Researcher: The target is a DUF7344 domain-containing protein from Haladaptatus, possibly just one domain of it: MFGRLFGRQPVSSPIHLSRDELFNLCRVERRRHAITIMADVEDVIPMRTLVDEVTSREFGPDWTTNQRTTVYTTFYQQHVSILDDADVLSAPDGPSGSLYPEANAEPLAELLSFIETISD

The starting design is a 70-residue minibinder: MYEKIKQELEPILFKLHQILLDLENLLKKNGISENDPLFKEAMKAVEEAIEAVDKALDKVEEKIEEEEAQ

Modelled complex:
Amino acid sequence: MFGRLFGRQPVSSPIHLSRDELFNLCRVERRRHAITIMADVEDVIPMRTLVDEVTSREFGPDWTTNQRTTVYTTFYQQHVSILDDADVLSAPDGPSGSLYPEANAEPLAELLSFIETISD
Amino acid sequence: MYEKIKQELEPILFKLHQILLDLENLLKKNGISENDPLFKEAMKAVEEAIEAVDKALDKVEEKIEEEEAQ
């Protein structure tokens, strides 16, 4: 991990993701929600808490267990690993444990926020 | 001790979520109503198990926080 950029730039971080990797990461609404949430995490968030917040954003505050199940299983099987690989979060105790924000969370959330201001 | 229990419960919670998803898919694939009495009881039992394991994880996490505060 040595030599990775830890500094901050305004909107675009100098962290290397190809354009295709960036678009693939951000094309999925659930991953966009997770990025935004992780950017506001100070130290740690349990995966169950991330999933509940994503479920609330997708389905509303009165979500059902069936709705949570669809979100939970995709995070367990796919999204935690994808977000870890993109340095948005790390999951040292596995995908269902504690999640830690990583260097790309804030700049990606800033990018997503900018996109929202110029789109409908 | 509580950290180990947390680590063992977390995959159990995933398995319960997977079972619920598999039951829903079974019903949809075979055109069975969610209100069919036999399957409604099975679905509810799995949902209640998910809720119970979530509560158990909440309690385990509270115990871990208490140990860390010592």

Where do they meet?

Modeller: Two binder helices face the target's Arg48, a helical stretch from Thr65 to Gln77, and a loop carrying Ser96 and Gly97. All structures and effects here are computed predictions about that interface, not measurements. Each design is built on and compared with the template, the best design so far.

Researcher: What about valine in place of Gln18 and aspartate in place of Leu57? Gln18, in the binder's first helix, grazes the target's Thr73 and Gln77; Leu57, in the second, rests against Arg48.

Modeller: The pair is predicted to be strongly deleterious, with no reliable placement on the target. Aspartate might suit arginine's charge, but it gives up leucine's nonpolar surface, and both new residues are poorer helix formers. Either could be responsible.

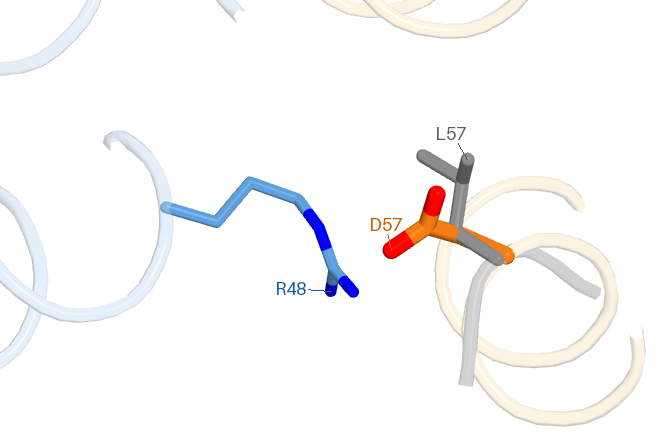
Aspartate in place of Leu57, laid onto the earlier pose near Arg48, with the old side chain gray, the new one orange and target residues blue. In every panel, a dashed line is a polar contact in that particular model; the text goes by what most predictions agree on, which may be fewer bonds.

Researcher: And methionine in place of Glu24 with glycine in place of Asp54? Glu24 hydrogen-bonds to the target's Asn66, and Asp54 forms salt bridges with Arg48 and Arg68.

Modeller: Strongly deleterious is again the prediction, and the binding mode becomes uncertain. Glycine cannot pair with arginine and loosens helices, while methionine is a poor hydrogen-bond partner, so both may contribute.

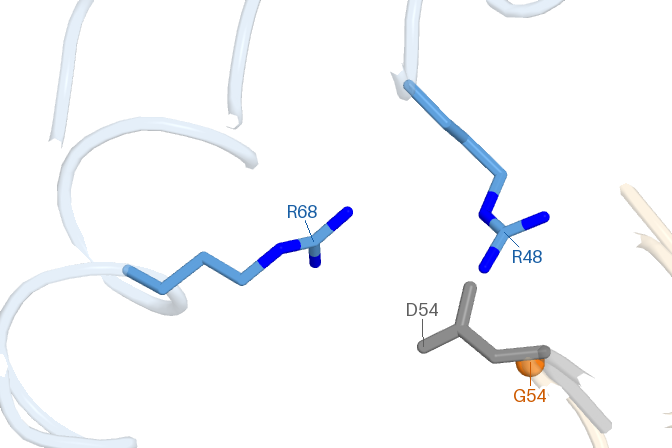
Glycine in place of Asp54, with target Arg48 and Arg68.

Researcher: Suppose we put leucine in place of His17 and histidine in place of Glu24. His17 hydrogen-bonds to the target's Arg68 and Thr69 and lies against Thr69 and Tyr72; Glu24 bonds to Asn66.

Modeller: That design is predicted to be strongly deleterious and has no dependable pose. Leucine's side chain cannot make hydrogen bonds, a plausible cause, though the change at 24 may matter too.

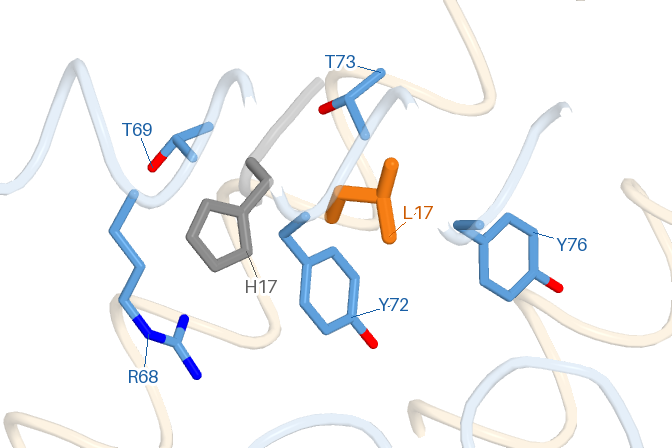
Leucine in place of His17, with target Arg68, Thr69, Tyr72, Thr73 and Tyr76.

Researcher: What of methionine in place of Phe14 and tyrosine in place of Asp58? Phe14 nestles among the target's Tyr72, Thr73, Tyr76 and Gln77, and Asp58 forms a salt bridge with Arg48.

Modeller: Together they are predicted to be strongly deleterious, leaving the binder's position unresolved. An aromatic ring beside tyrosines and a charge beside arginine disappear at once, and either loss could explain it.

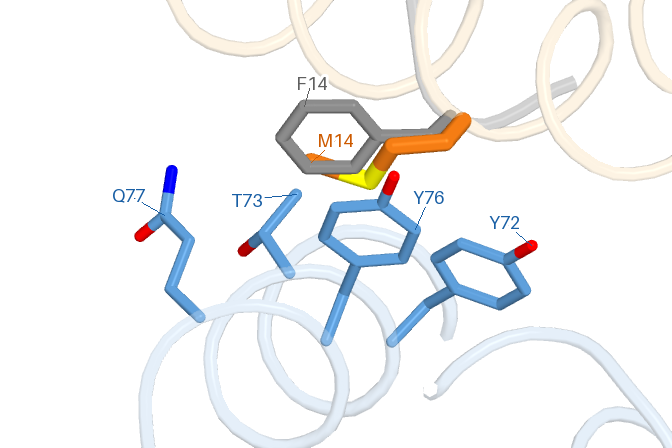
Methionine in place of Phe14, with target Tyr72, Thr73, Tyr76 and Gln77.

Researcher: How about isoleucine in place of Leu13 and glutamine in place of Glu61? Leu13 sits against the target's Arg48 and Tyr72, while Glu61 pairs with Arg48's charge.

Modeller: These are predicted to be deleterious. Ile13 only skims its partners, Gln61 makes no lasting contact, and the binder's His17 loses its bond to Arg68. Isoleucine's branching near the backbone may fill the space poorly, and glutamine cannot form a salt bridge.

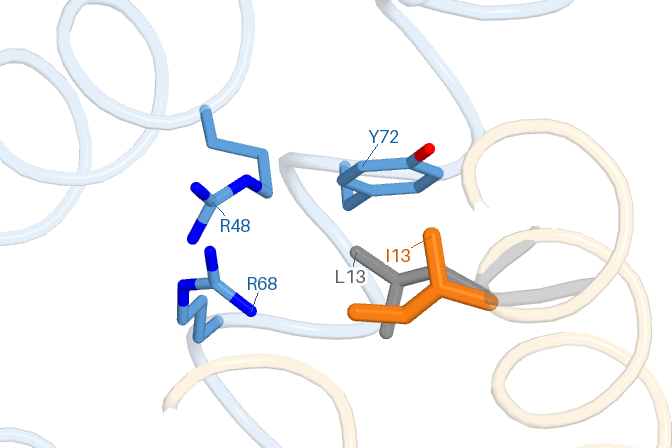
Isoleucine in place of Leu13, with target Arg48, Arg68 and Tyr72.

Researcher: Take asparagine in place of His17, with lysine in place of the binder's Glu68. His17 meets the target's Arg68, Thr69 and Tyr72; Glu68 has no steady partner there.

Modeller: The predicted effect is neutral. Asn17 keeps the Thr69 hydrogen bond and the contact with Thr69 and Tyr72, though not the Arg68 bond. Lys68 stays off the interface. A compact polar side chain seems sufficient at 17.

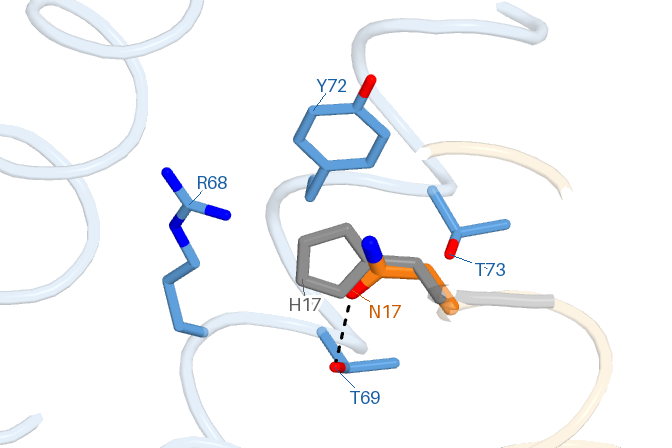
Asparagine in place of His17, with target Arg68, Thr69, Tyr72 and Thr73.

Researcher: What does histidine in place of Glu10 do? That first-helix glutamate leans on Ser96 in the target's loop.

Modeller: It is predicted to be neutral. His10 keeps the contact and adds a hydrogen bond to the Ser96 backbone, which perhaps only replaces a bond to water.

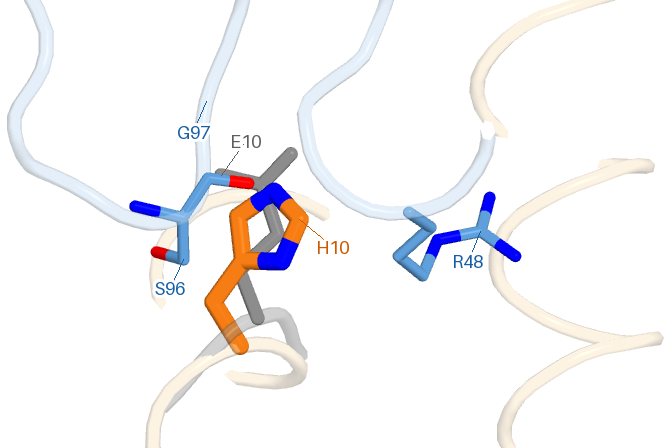
Histidine in place of Glu10, with target Arg48, Ser96 and Gly97.

Researcher: And tyrosine in place of His17, which bonds to the target's Arg68 and Thr69 beside Tyr72?

Modeller: This substitution alone is predicted to be strongly deleterious, and no trustworthy complex emerges. Tyrosine can hydrogen-bond, but its hydroxyl lies much farther out, and its ring is probably too bulky where histidine and asparagine fit.

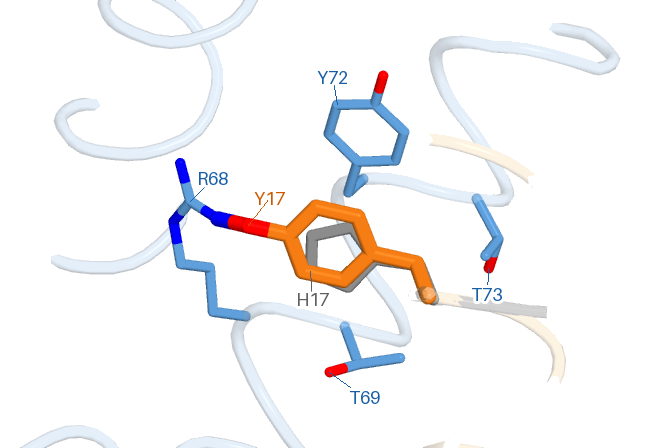
Tyrosine in place of His17, with target Arg68, Thr69, Tyr72 and Thr73.

Researcher: What about aspartate in place of Glu10 and methionine in place of Gln18? Glu10 touches the target's Ser96, and Gln18 brushes Thr73 and Gln77.

Modeller: The combination is predicted to be beneficial and becomes the template. Asp10 hydrogen-bonds to Ser96 while staying against it, and Met18 settles onto Thr73. The shorter acid may position its bond well, and methionine may cover threonine's methyl group, but their contributions cannot be separated.

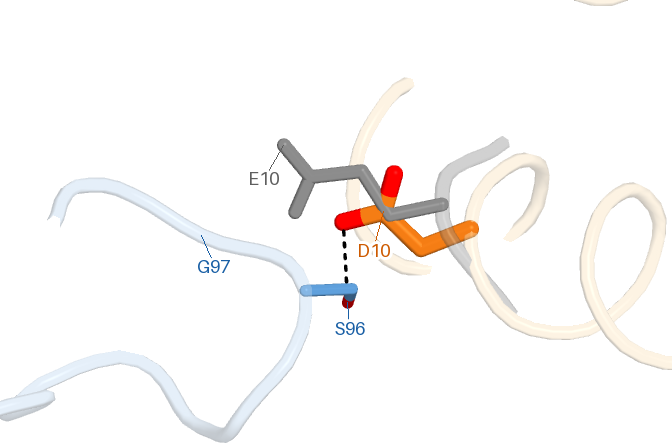
Aspartate in place of Glu10, with target Ser96 and Gly97.

Researcher: Consider serine in place of Lys6 and leucine in place of His17. Lys6 just reaches the target's Ser96 and Gly97; His17 still meets Arg68, Thr69 and Tyr72.

Modeller: They are predicted to be strongly deleterious, with no credible pose. Both designs carrying Leu17 fare this way, which points to the missing polar group, although neither tests it alone.

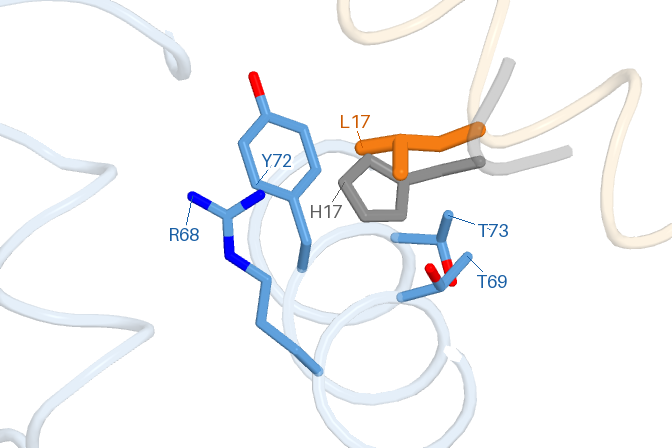
Leucine in place of His17, with target Arg68, Thr69, Tyr72 and Thr73.

Researcher: What happens with arginine in place of Leu20? In this template, that first-helix leucine lies across the target's Thr65, Asn66 and Thr69.

Modeller: A strongly deleterious effect is predicted. Arg20 keeps only the Asn66 contact, while the binder's His17 loses its Arg68 bond and Ile50 leaves Thr65. A long, charged side chain probably disrupts the close nonpolar fit around these threonines.

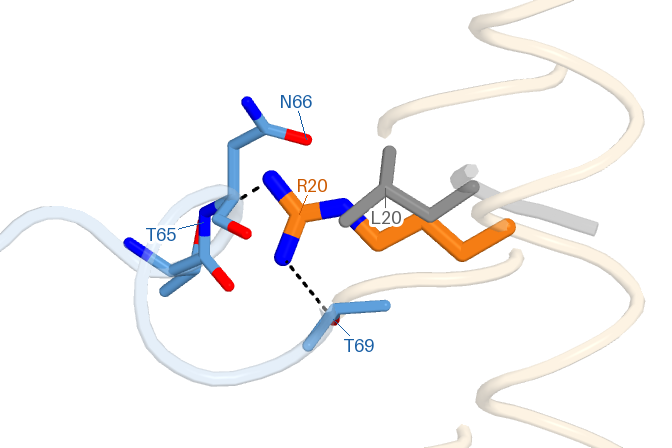
Arginine in place of Leu20, with target Thr65, Asn66 and Thr69.

Researcher: And proline in place of Glu51, a second-helix residue in faint contact with the target's Thr65?

Modeller: That is predicted to be neutral, and Pro51 touches Thr65 just as lightly. Proline usually strains a helix, and the contacts do not explain why it is tolerated here.

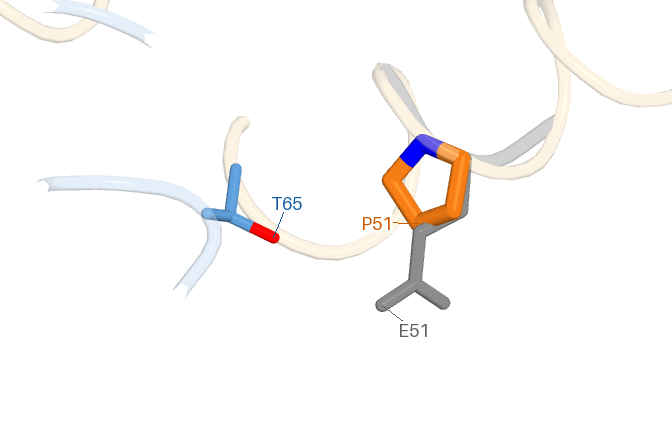
Proline in place of Glu51, with target Thr65.

Researcher: How does phenylalanine in place of Leu13 fare, where leucine meets the target's Arg48 and Tyr72?

Modeller: It is predicted to be beneficial and is carried forward. Phe13 keeps both partners and reaches Arg68. Elsewhere, the binder's Lys6 bonds to the Ser96 backbone, and Phe14 and His17 gain contact with Thr73, though His17 loses its Arg68 bond. A broad aromatic face likely suits the flat groups of arginine and tyrosine.

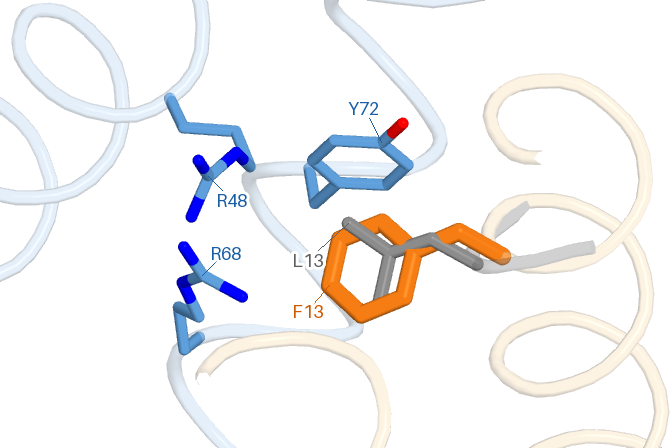
Phenylalanine in place of Leu13, with target Arg48, Arg68 and Tyr72.

Researcher: What about tryptophan in place of Lys6 with asparagine in place of His17? Lys6 now bonds to the target's Ser96 backbone; His17 bonds to Thr69 and touches Thr69, Tyr72 and Thr73.

Modeller: This design, predicted to be beneficial, becomes the template. Trp6 lies over Ser96 and Gly97, and Asn17 retains Thr69 and Tyr72. Both Asn17 and the binder's Phe14 lack the Thr73 contact, and Asp10 rests less closely on Ser96. Glycine leaves backbone exposed for a large ring to cover, which may help, but the tryptophan is not tested alone.

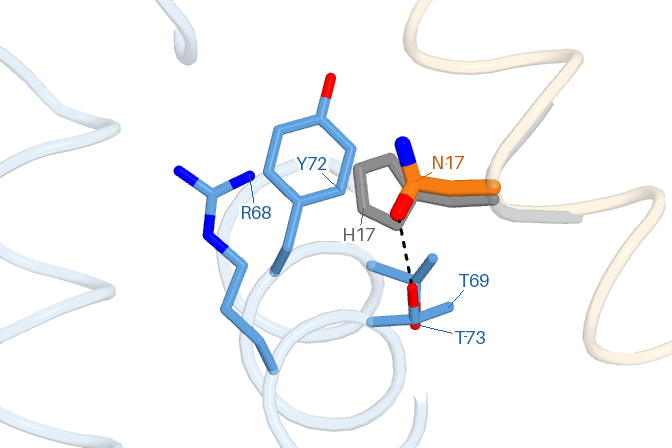
Asparagine in place of His17, with target Arg68, Thr69, Tyr72 and Thr73.

Researcher: And glutamate in place of Pro11, a first-helix residue with no regular target contact?

Modeller: The prediction is deleterious. Glu11 finds no partner either, but Trp6 and Asp10 lose their hold on the target's loop. Phe13 gains contact with Arg68, and the binder's Asp54 comes near the target's like-charged Asp52. Proline may shape the helix so that its start meets the loop.

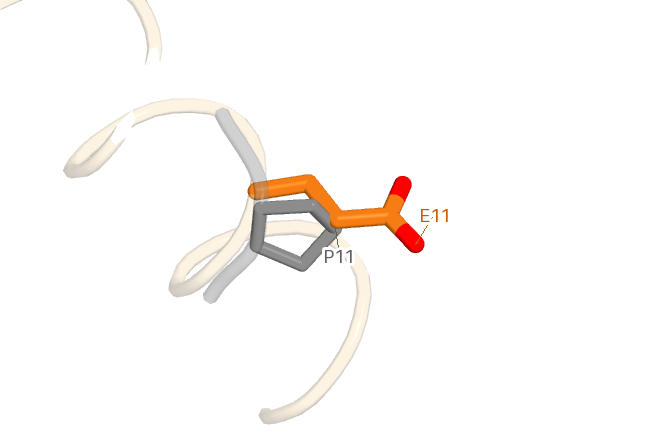
Glutamate in place of Pro11, with the old binder laid onto the new pose and no target residue close enough to draw.

Researcher: What of glutamine in place of Ile50, which presses against the target's Thr65 from the second helix?

Modeller: It is predicted to be strongly deleterious. Gln50 only grazes Thr65, Arg68 and Thr69, and the binder's Leu20 loses Asn66. A flexible polar side chain probably cannot replace isoleucine's compact hydrophobic surface.

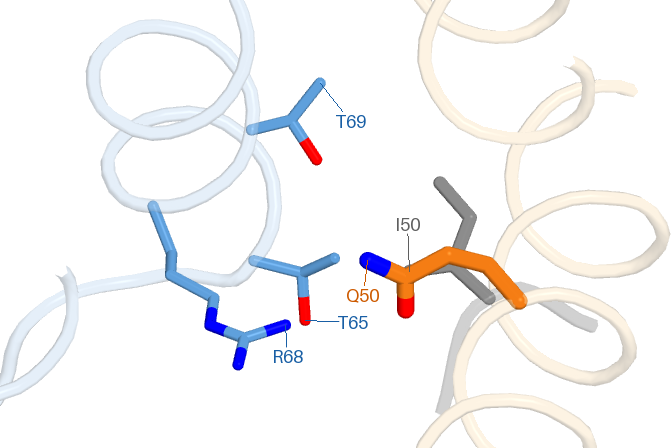
Glutamine in place of Ile50, with target Thr65, Arg68 and Thr69.

Researcher: Suppose we put aspartate in place of Asn35, in the binder's loop, which has no steady target contact.

Modeller: That change is predicted to be neutral. Asp35 also stays clear of the target, so its charge presumably matters little.

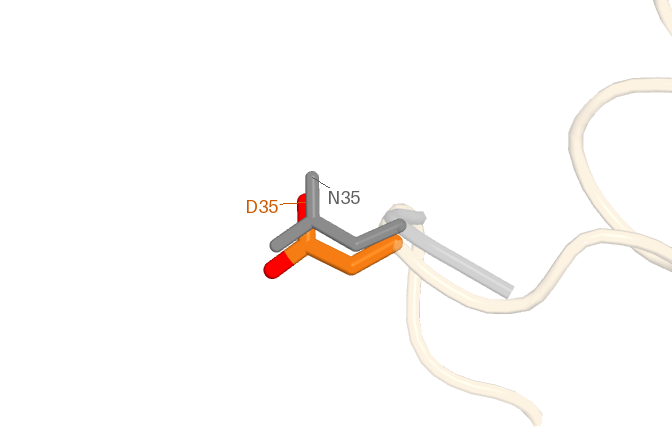
Aspartate in place of Asn35, with no target residue close enough to draw.

Researcher: And valine in place of Leu21, which rests on the target's Thr69 and Thr73 from the first helix?

Modeller: Here the predicted result is neutral. The shorter Val21 only skims both threonines, suggesting that close contact at this position is dispensable.

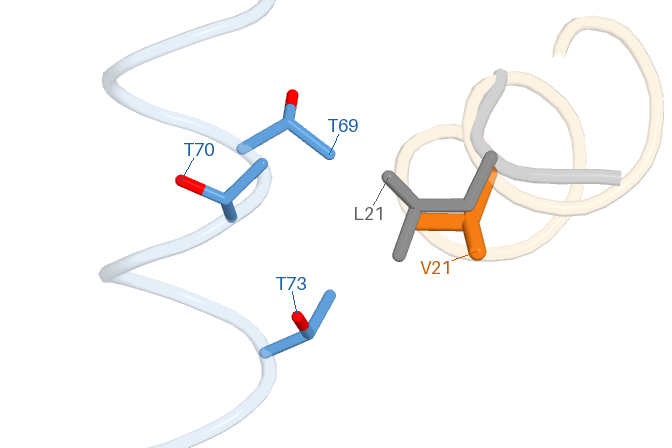
Valine in place of Leu21, with target Thr69, Thr70 and Thr73.

Researcher: Which design is best overall?

Modeller: The one carrying Trp6, Asp10, Phe13, Asn17 and Met18. It is predicted to be far better than the start, with a confidently modelled interface: MYEKIWQELDPIFFKLNMILLDLENLLKKNGISENDPLFKEAMKAVEEAIEAVDKALDKVEEKIEEEEAQ

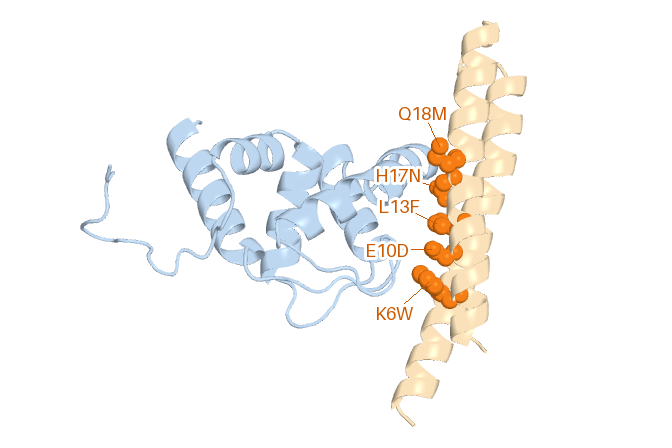
The final complex, with the target pale blue, the binder pale orange and side chains that differ from the start as orange spheres.

Researcher: So what does this target want from a binder?

Modeller: The predictions favor an aromatic ring at binder position 13 against the target's Arg48 and Tyr72, a compact polar residue at 17 bonding to Thr69, and hydrophobic residues at 20 and 50 around Thr65, Asn66 and Thr69. They also favor Trp6 and Asp10 at the Ser96 loop and Met18 on Thr73, each introduced as part of a pair, with Pro11 apparently supporting the loop contact.

The favored design keeps Phe14 among the target's tyrosines, Glu24 on Asn66, and Asp54, Asp58 and Glu61 around Arg48, with Leu57 alongside and Asp54 also reaching Arg68. These are altered only in pairs, so their individual importance is less certain. Positions 21, 35 and 51 tolerate the substitutions tried. The predictions argue against tyrosine and probably leucine at 17, arginine at 20, glutamine at 50, glutamate at 11, and stripping away the acids that face the target's arginines.